The target is the (d)CMP kinase from a Parcubacteria group bacterium, and the binder is a small protein of 75 residues.

Target sequence: MNKRIAIIGISGSGKSTLSRKIAEKTRLPLFHMDTLYWKANWQAVPESEYLKAHELLVGRSEWIIEGYIDGKMANRLKNTDLVIYLDYSGFRCVWQLILRRLKYDKKNRPELPKEALERLKPSFFWMVLKGGERMGIEEAISNGNPTNLKRFYSYKQLKQFLAKEF

Starting binder sequence: MDEEEELEDENYEEFQEIFEAIAEAVSNGGSKEKQEQAVSAFYKLLAKAANKEKVTEEVIKEIIKLFRFIFKLLQ

The two are predicted to dock like this:
Amino acid sequence: MNKRIAIIGISGSGKSTLSRKIAEKTRLPLFHMDTLYWKANWQAVPESEYLKAHELLVGRSEWIIEGYIDGKMANRLKNTDLVIYLDYSGFRCVWQLILRRLKYDKKNRPELPKEALERLKPSFFWMVLKGGERMGIEEAISNGNPTNLKRFYSYKQLKQFLAKEF
Amino acid sequence: MDEEEELEDENYEEFQEIFEAIAEAVSNGGSKEKQEQAVSAFYKLLAKAANKEKVTEEVIKEIIKLFRFIFKLLQ
């Protein structure tokens, strides 16, 4: 029985959406790494505080943790029953960001909150395409050596797995 | 898999083909005509993917402009 589930992937891979679906089906507590990273007023916490908060979180008996990971956080992958890696190409993740932008058009949907209508920026596309986030994820996998890692290269593969596992 | 998800995968494959066509044209010293043909196809893909009901043309042009910038197509 999976009690500790890590969900990882680069920006645009759909980690947050997947994590909510799994939390609904499993009733496991869901934690987003972004909530550990930012304090009130959008100031980032010091790295040592961030890493300590992460270590405490990983020590809990049950969790779904989705979000940022690098080699300093490999303990998340050592102490998990299942790692779901949305290992989509940078092109697919860029495509997902484009679809998100198309879905949230403020001029046609003025009722939507301002933050849902974030504009795409060149620096963000370059970050996604250059694979920097991917290098951090792969370092964490190498350091953590998870016993049950499931890599998914397409939505079809992921859906087939979810239908069987959950 | 339901039809909505199948259409999304087909649109992604077309997106990938368009991206590769532009990259090839730029890399091989290809004509601006071929680059613009790929950009026109991208516009049509974005219109199809938007389902046309709730997206302004301004948003589609924003994405095209960013795409041109990334590939330096506005020389």

The structures, and every rise, fall or tie in binding described here, are computed estimates, not measurements.

The Y12G/S40N/L66I variant is predicted to leave this binder about as able to bind the target as before, so the starting design remains the running best. Tyr12, in the binder's helix 1, hydrogen-bonds to target Ser89 and packs against target Phe91, Arg92 and Trp95; Gly12 keeps none of this. In helix 3, Leu66 lies against the target's Leu120, Pro122 and Phe125, and Ile66 keeps the last two. Residue 40, in helix 2, has no steady contact either way. The pose shifts: binder Asp9 loses its salt bridge to Arg92, while Glu8 gains Tyr155, Leu46 gains Leu102 and Phe69 gains Ser123. These new contacts may offset the lost ones.

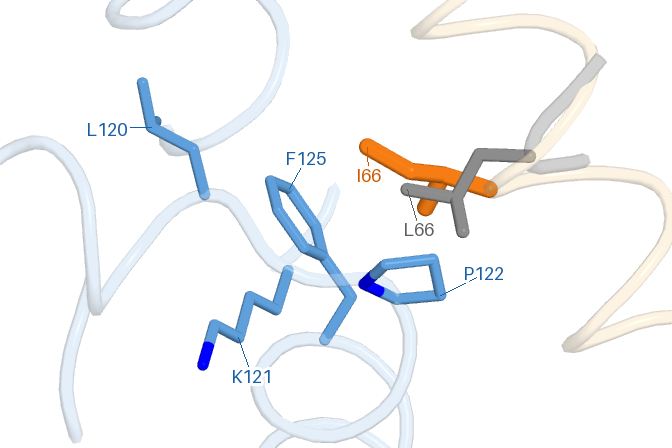
Close-up of L66I, with the old side chain in gray, the new one in orange and target residues Leu120, Lys121, Pro122 and Phe125 in blue. These views use one predicted model apiece and draw its polar contacts as dashes; only those that persist from model to model count as bonds in the text.

Under the E8K/N11Q/F15H variant, interaction with the target is predicted to be strongly disfavoured, and the running best stays. All three positions are in helix 1. In the running best, Glu8 packs on target Leu99, Asn11 on Trp95, and Phe15 on Trp95 and Ile98. The variant's binding pose cannot be modelled reliably, so its new contacts are unknown. Histidine is smaller and more polar than phenylalanine, which probably suits Trp95 and Ile98 less well, but the three substitutions cannot be separated.

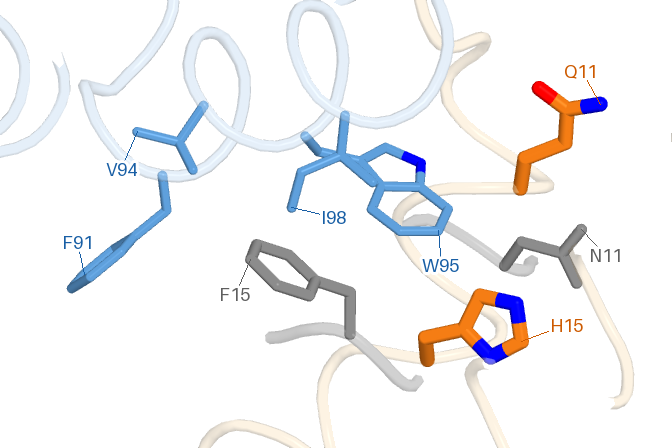
Close-up of F15H and N11Q, with the variant laid onto the earlier design's pose, beside target residues Phe91, Val94, Trp95 and Ile98.

As a result of T56R/L66N, predicted affinity decreases, and the running best is unchanged. Both substitutions are in helix 3. Thr56 has no steady contact to lose, whereas Leu66 sits on target Leu120, Pro122 and Phe125. No trustworthy pose emerges for the variant. A likely reason is that asparagine brings a polar group to a largely nonpolar patch, though Arg56 may also contribute.

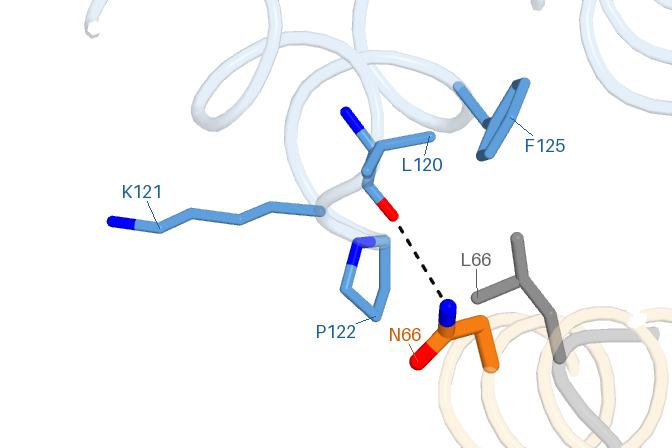
Close-up of L66N beside target residues Leu120, Lys121, Pro122 and Phe125.

Now, when it comes to Y12T/V55Y/V59Y, binding to the target is predicted to get much worse, so the running best holds its place. Tyr12 has the contacts already described; in helix 3, Val55 packs on target Leu102 and Val59 on Arg101. The variant's own contacts cannot be read with confidence. Losing Tyr12 is not an obvious explanation, since Y12G came out level in other company. Tyrosine is much bulkier than valine, so crowding at position 55 is one possibility.

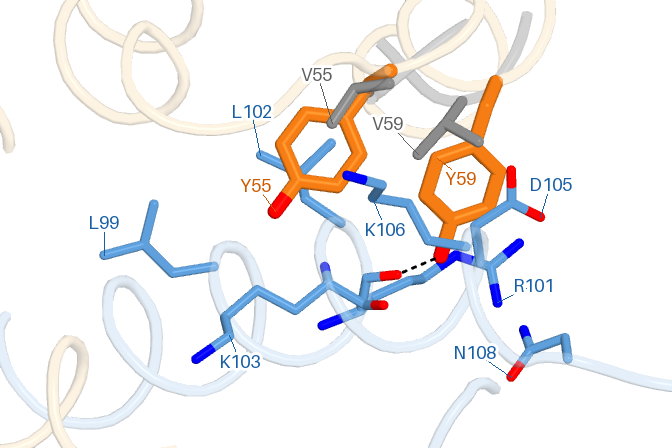
Close-up of V59Y and V55Y beside target residues Leu99, Arg101, Leu102, Lys103, Asp105, Lys106 and Asn108.

Three helix 1 substitutions, E5Q/E8V/A23Q in the binder — predicted to strengthen binding to the target, and carried forward as the new running best. Glu5 only grazes target Lys159, while Gln5 hydrogen-bonds to Arg92 and packs on Tyr155. Glu8 packs on Leu99; Val8 packs on Arg92, Gln96 and Leu99, and its backbone hydrogen-bonds to Trp95. Ala23 has no steady contact, and Gln23 adds only a light touch on Phe91. Elsewhere, binder Ala49 loses its packing on Trp95. Nonpolar valine probably suits Leu99 better than charged glutamate does, although the gain belongs to the group.

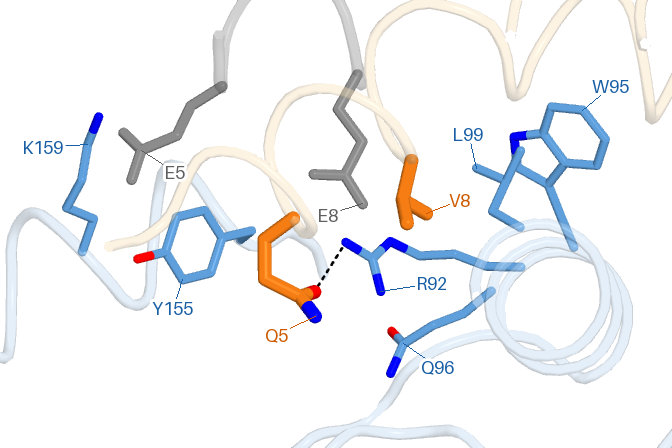
Close-up of E8V and E5Q beside target residues Arg92, Trp95, Gln96, Leu99, Tyr155 and Lys159.

The M1R/F15L/E53R/E62R variant is predicted to leave this binder far less able to bind the target, so the running best stays. Met1, in the binder's opening loop, lightly touches target Lys21, and Glu53, in a later loop, lightly touches Lys103. Phe15 packs on Val94, Trp95 and Ile98, and Glu62, in helix 3, forms a salt bridge with Arg101. The variant has no dependable pose. Three new arginines near positively charged target residues probably invite repulsion, but F15L is also in the mix.

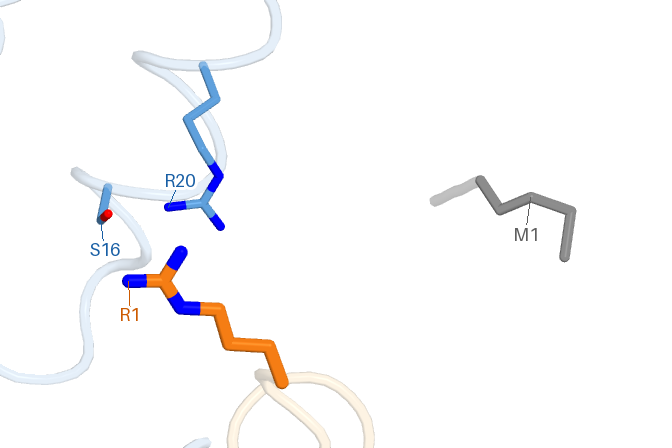
Close-up of M1R, with the variant laid onto the earlier design's pose, beside target residues Ser16 and Arg20.

Under the E4K/A49Q variant, interaction with the target is predicted to be strongly disfavoured, leaving the running best in place. Glu4, in helix 1, forms a salt bridge with target Arg100. Ala49, in helix 2, makes slight contact with Leu99 and Leu102. The variant cannot be placed on the target with confidence. Lys4 would set positive charge against positive charge, a plausible cause, though Gln49 is also polar beside two leucines.

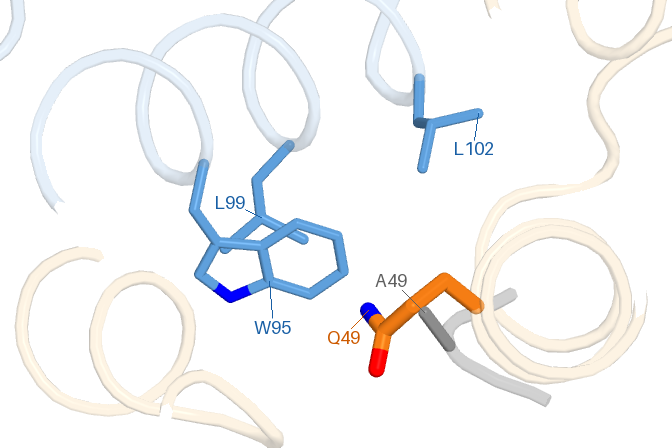
Close-up of A49Q beside target residues Trp95, Leu99 and Leu102.

As a result of Q23I/F42M/E62K, predicted affinity decreases sharply, and the running best is kept. Gln23, in helix 1, grazes target Phe91, and Phe42, in helix 2, grazes Trp95 and Ile98. Glu62 has the strongest listed contact of the three, its salt bridge with Arg101. The modelled pose is too uncertain to show what replaces these contacts. Lysine reverses the charge facing Arg101, which probably hurts, but the other two substitutions are not cleared.

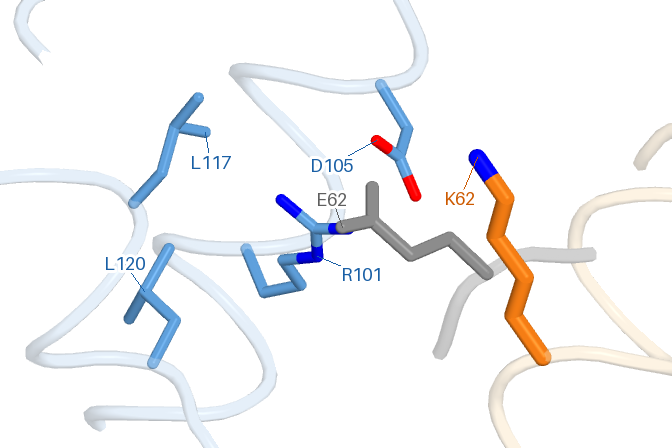
Close-up of E62K beside target residues Arg101, Asp105, Leu117 and Leu120.

Now, when it comes to Q5N/L66Q/F69W, binding to the target is predicted to get much worse, and the running best does not change. Gln5 hydrogen-bonds to target Arg92 and packs on Tyr155. In helix 3, Leu66 covers Leu120, Pro122 and Phe125, and Phe69 packs on Pro122. No replacement contact can be read reliably. Gln66, like Asn66 before it, brings polarity to a mostly nonpolar patch, which may be part of the problem.

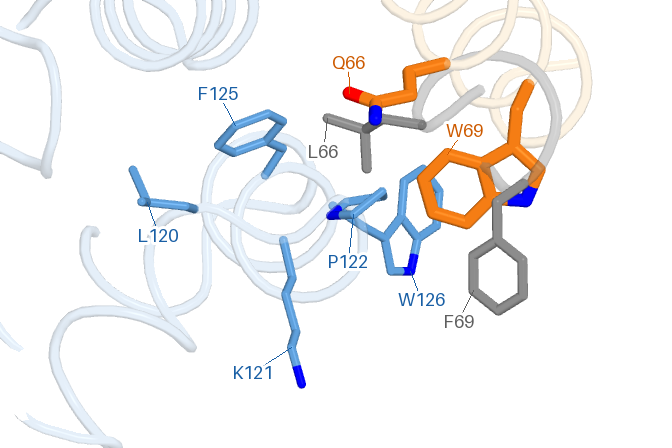
Close-up of L66Q and F69W beside target residues Leu120, Lys121, Pro122, Phe125 and Trp126.

Substitutions in helices 1 and 3, V8L/T56A/I70G in the binder — predicted to weaken binding to the target, so the running best stands. Leu8 keeps Val8's packing on target Arg92, Gln96 and Leu99 and adds Trp95, but the backbone hydrogen bond to Trp95 is no longer seen. Thr56 now hydrogen-bonds to Asp105, partly through its backbone; Ala56 has no steady contact. Ile70 lightly touches Phe125 and Trp126, and Gly70 touches nothing. Binder Leu66 also loses Phe125. Glycine has no side chain to cover this nonpolar area, a likely but unisolated cause.

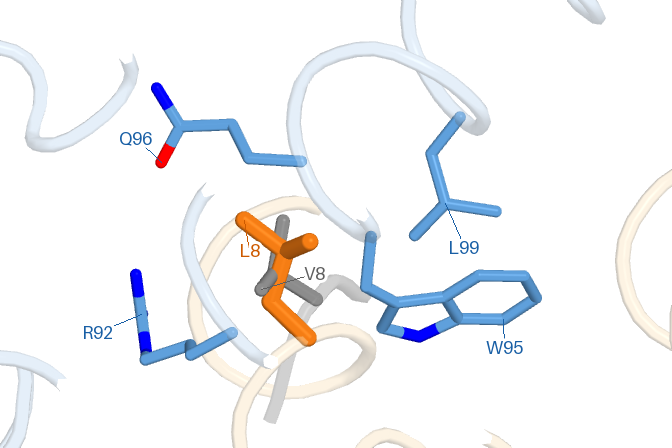
Close-up of V8L beside target residues Arg92, Trp95, Gln96 and Leu99.

The D9E/A49V variant is predicted to leave this binder better able to bind the target, and both substitutions carry forward in a new running best. Asp9, in helix 1, forms a salt bridge with target Arg92; Glu9 keeps it and also packs on Tyr155. In helix 2, Ala49's slight contact with Leu99 and Leu102 becomes firm packing with Val49. Tyr12 loses its hydrogen bond to Ser89. Glutamate keeps the acidic charge on a longer side chain, which probably helps, though Val49 may share the credit.

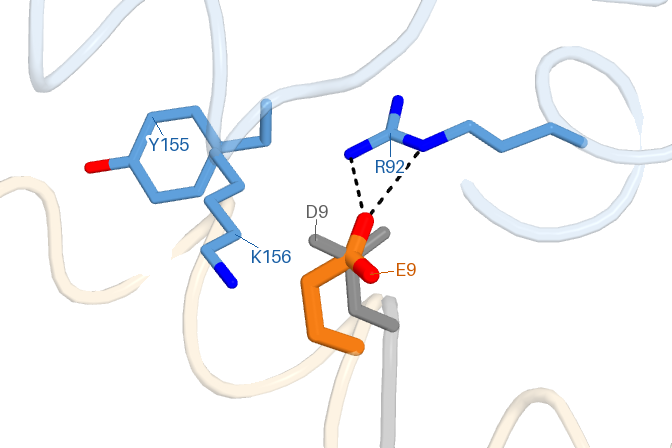
Close-up of D9E beside target residues Arg92, Tyr155 and Lys156.

Under the E4L/V59R/I70M variant, interaction with the target is predicted to be strongly disfavoured, and the running best remains. Glu4 packs on target Arg100 and forms a salt bridge with it. In helix 3, Val59 packs on Arg101, Leu102 and Asp105, and Ile70 on Trp126. The variant yields no reliable pose. Uncharged leucine cannot replace the salt bridge at position 4, which may explain some of the loss.

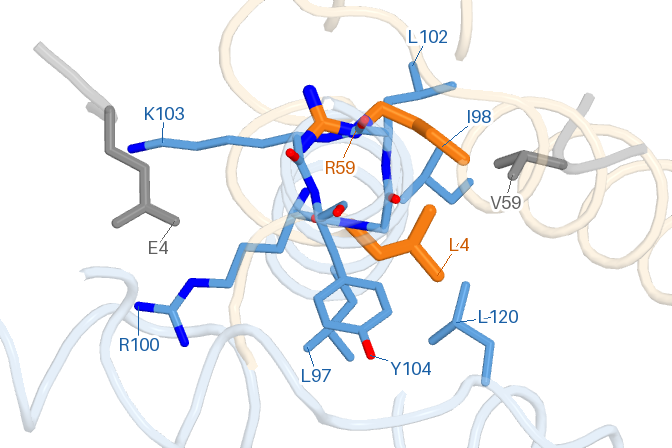
Close-up of E4L and V59R, with the variant laid onto the earlier design's pose, beside target residues Leu97, Ile98, Arg100, Arg101, Leu102, Lys103, Tyr104 and Leu120.

As a result of D2L/V49M/I63M/F69E, predicted affinity decreases sharply, so the running best is retained. Asp2, in helix 1, lightly touches target Thr17, Lys21 and Tyr155. Val49 packs on Leu99 and Leu102, Ile63 on Ile98, Arg101 and Leu102, and Phe69 on Pro122. What the new side chains do is unclear, because the pose is unreliable. Glu69 puts a charge beside nonpolar Pro122, a plausible fault, but four substitutions at once leave the cause open.

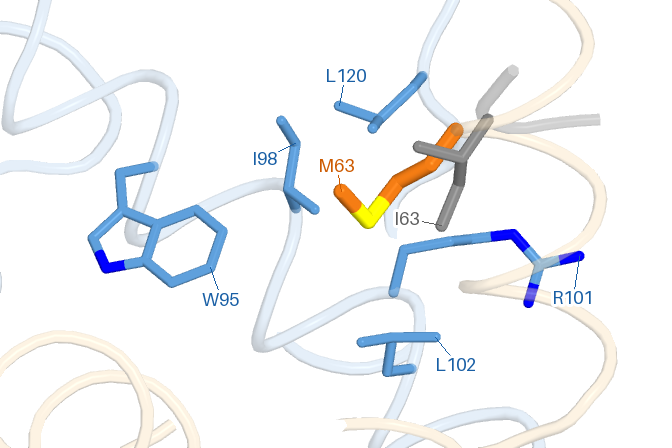
Close-up of I63M, with the variant laid onto the earlier design's pose, beside target residues Trp95, Ile98, Arg101, Leu102 and Leu120.

Now, when it comes to Q16K/F19M/T56Y/L66I, binding to the target is predicted to get better, and all four substitutions enter the new running best. In helix 1, Lys16 only grazes target Phe91, where Gln16 packed, while Met19 keeps Phe19's packing on the same residue. In helix 3, Tyr56 gives up Thr56's hydrogen bonds to Asp105 and packs on Leu102. Ile66 covers Leu120, Pro122 and Phe125, where Leu66 had held only the last two. Elsewhere, Glu4 gains a salt bridge with Lys103, Tyr12 regains Ser89 and Phe67 gains Val94. Gln5 loses hydrogen bonds to Arg92 and Gln96, and Glu6 its salt bridge with Lys159. The wider nonpolar coverage by Ile66 may help, but no single substitution can be credited.

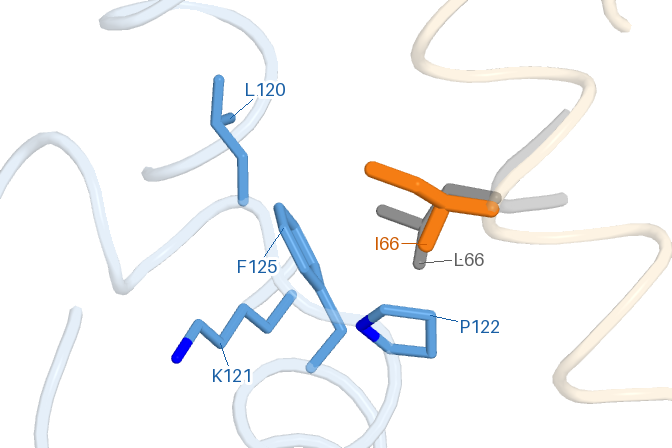
Close-up of L66I beside target residues Leu120, Lys121, Pro122 and Phe125.

One substitution in helix 1 and one in helix 3, E4L/I63L in the binder — predicted to weaken binding to the target greatly, so the running best stays. Glu4 packs on target Lys103 and forms a salt bridge with it; Leu4 packs on Leu99 instead. Ile63 packs on Ile98 and Leu102, but Leu63 finds no steady contact. The pose shifts, and Val49 loses Trp95, Tyr56 loses Leu102 and Phe67 loses Val94, against one new salt bridge from Glu6 to Lys159. Losing the charge at position 4 is a likely contributor.

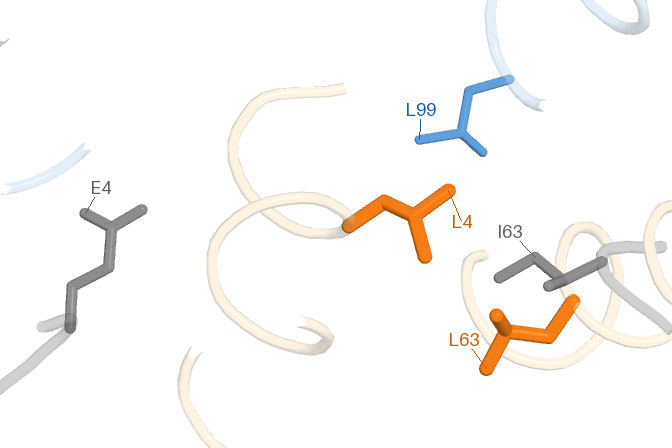
Close-up of E4L and I63L, with the old binder laid onto the new pose, beside target residue Leu99.

The V59R/I63L/F69G variant is predicted to leave this binder about as able to bind the target as before, so the running best is not replaced. Val59 packs on target Arg101. Arg59 sits near that like charge, yet its side chain hydrogen-bonds to the backbone of Leu102 and Tyr104 and packs on Leu102. Leu63 this time packs on Ile98, Arg101 and Leu102, while Gly69 barely reaches Pro122. Gln5 regains its hydrogen bond to Arg92, Phe15 exchanges Phe91 for Val94, and Met19 gains Leu129; Glu4 loses Lys103 and Val49 loses Trp95. Arg59's new hydrogen bonds may offset its unfavourable charge.

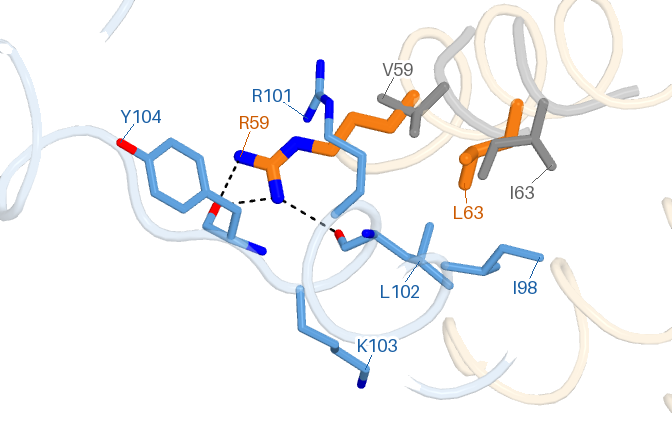
Close-up of V59R and I63L beside target residues Ile98, Arg101, Leu102, Lys103 and Tyr104.

Under the V8P/E62D/I70M variant, interaction with the target is predicted to be disfavoured, and the running best stays. Val8 packs on target Gln96 and Leu99, with a backbone hydrogen bond to Trp95; Pro8 has no steady contact. Asp62 keeps Glu62's salt bridge with Arg101. Met70 holds Phe125 and Trp126, trading Pro122 for Val94 and Leu129. The pose shifts, costing Glu4 its Lys103 salt bridge and Asn11 its packing on Trp95. Met19 gains Leu129, Gln23 packs on Phe91, and Val49 swaps Leu99 for Leu102. Proline fits poorly within a helix, so V8P is a likely cause, though not an isolated one.

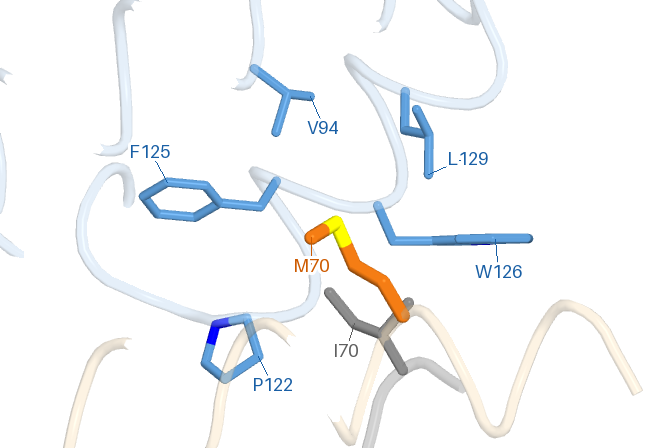
Close-up of I70M beside target residues Val94, Pro122, Phe125, Trp126 and Leu129.

The best design overall is the one that took in Q16K/F19M/T56Y/L66I on top of E5Q/E8V/A23Q and D9E/A49V. It is predicted to bind far better than the starting design.

Final binder sequence: MDEEQELVEENYEEFKEIMEAIQEAVSNGGSKEKQEQAVSAFYKLLAKVANKEKVYEEVIKEIIKIFRFIFKLLQ

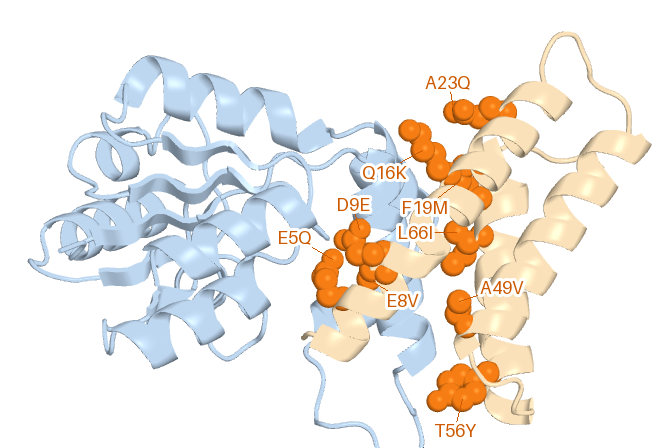
The whole final complex, with the target in pale blue, the binder in pale orange and the side chains that differ from the start as orange spheres.

Taken together, the predictions favor a binder that meets this target with nonpolar side chains, edged by acidic ones. In helix 1, positions 4 and 9 suit acids, which face Arg100 or Lys103 and Arg92; every design that replaces Glu4 falls sharply, always in company. Position 8 favors valine over the glutamate, lysine, leucine or proline tried there. Phe15 serves the surface around Trp95 and Ile98, and both designs that replace it fall. Tyr12 makes many contacts, yet one design without it stays level, so it may not be essential.

In helix 2, position 49 favors valine, with glutamine and methionine appearing only in losing groups. In helix 3, position 62 wants an acid opposite Arg101; both designs that put a positive charge there fall sharply. Position 66 wants leucine or isoleucine against Leu120, Pro122 and Phe125, and Ile70 extends that nonpolar contact. Tyr56 works in the best design. Ile63 packs well, but leucine there gives mixed results, as does arginine at position 59. Phe69 seems replaceable, since glycine is tolerated in one group.

The clearest things to avoid are new positive charges at positions 4 and 62, near the target's arginines and lysines, and polar side chains at position 66. Because the substitutions always came in groups, each of these lessons is a computed tendency rather than a proven rule.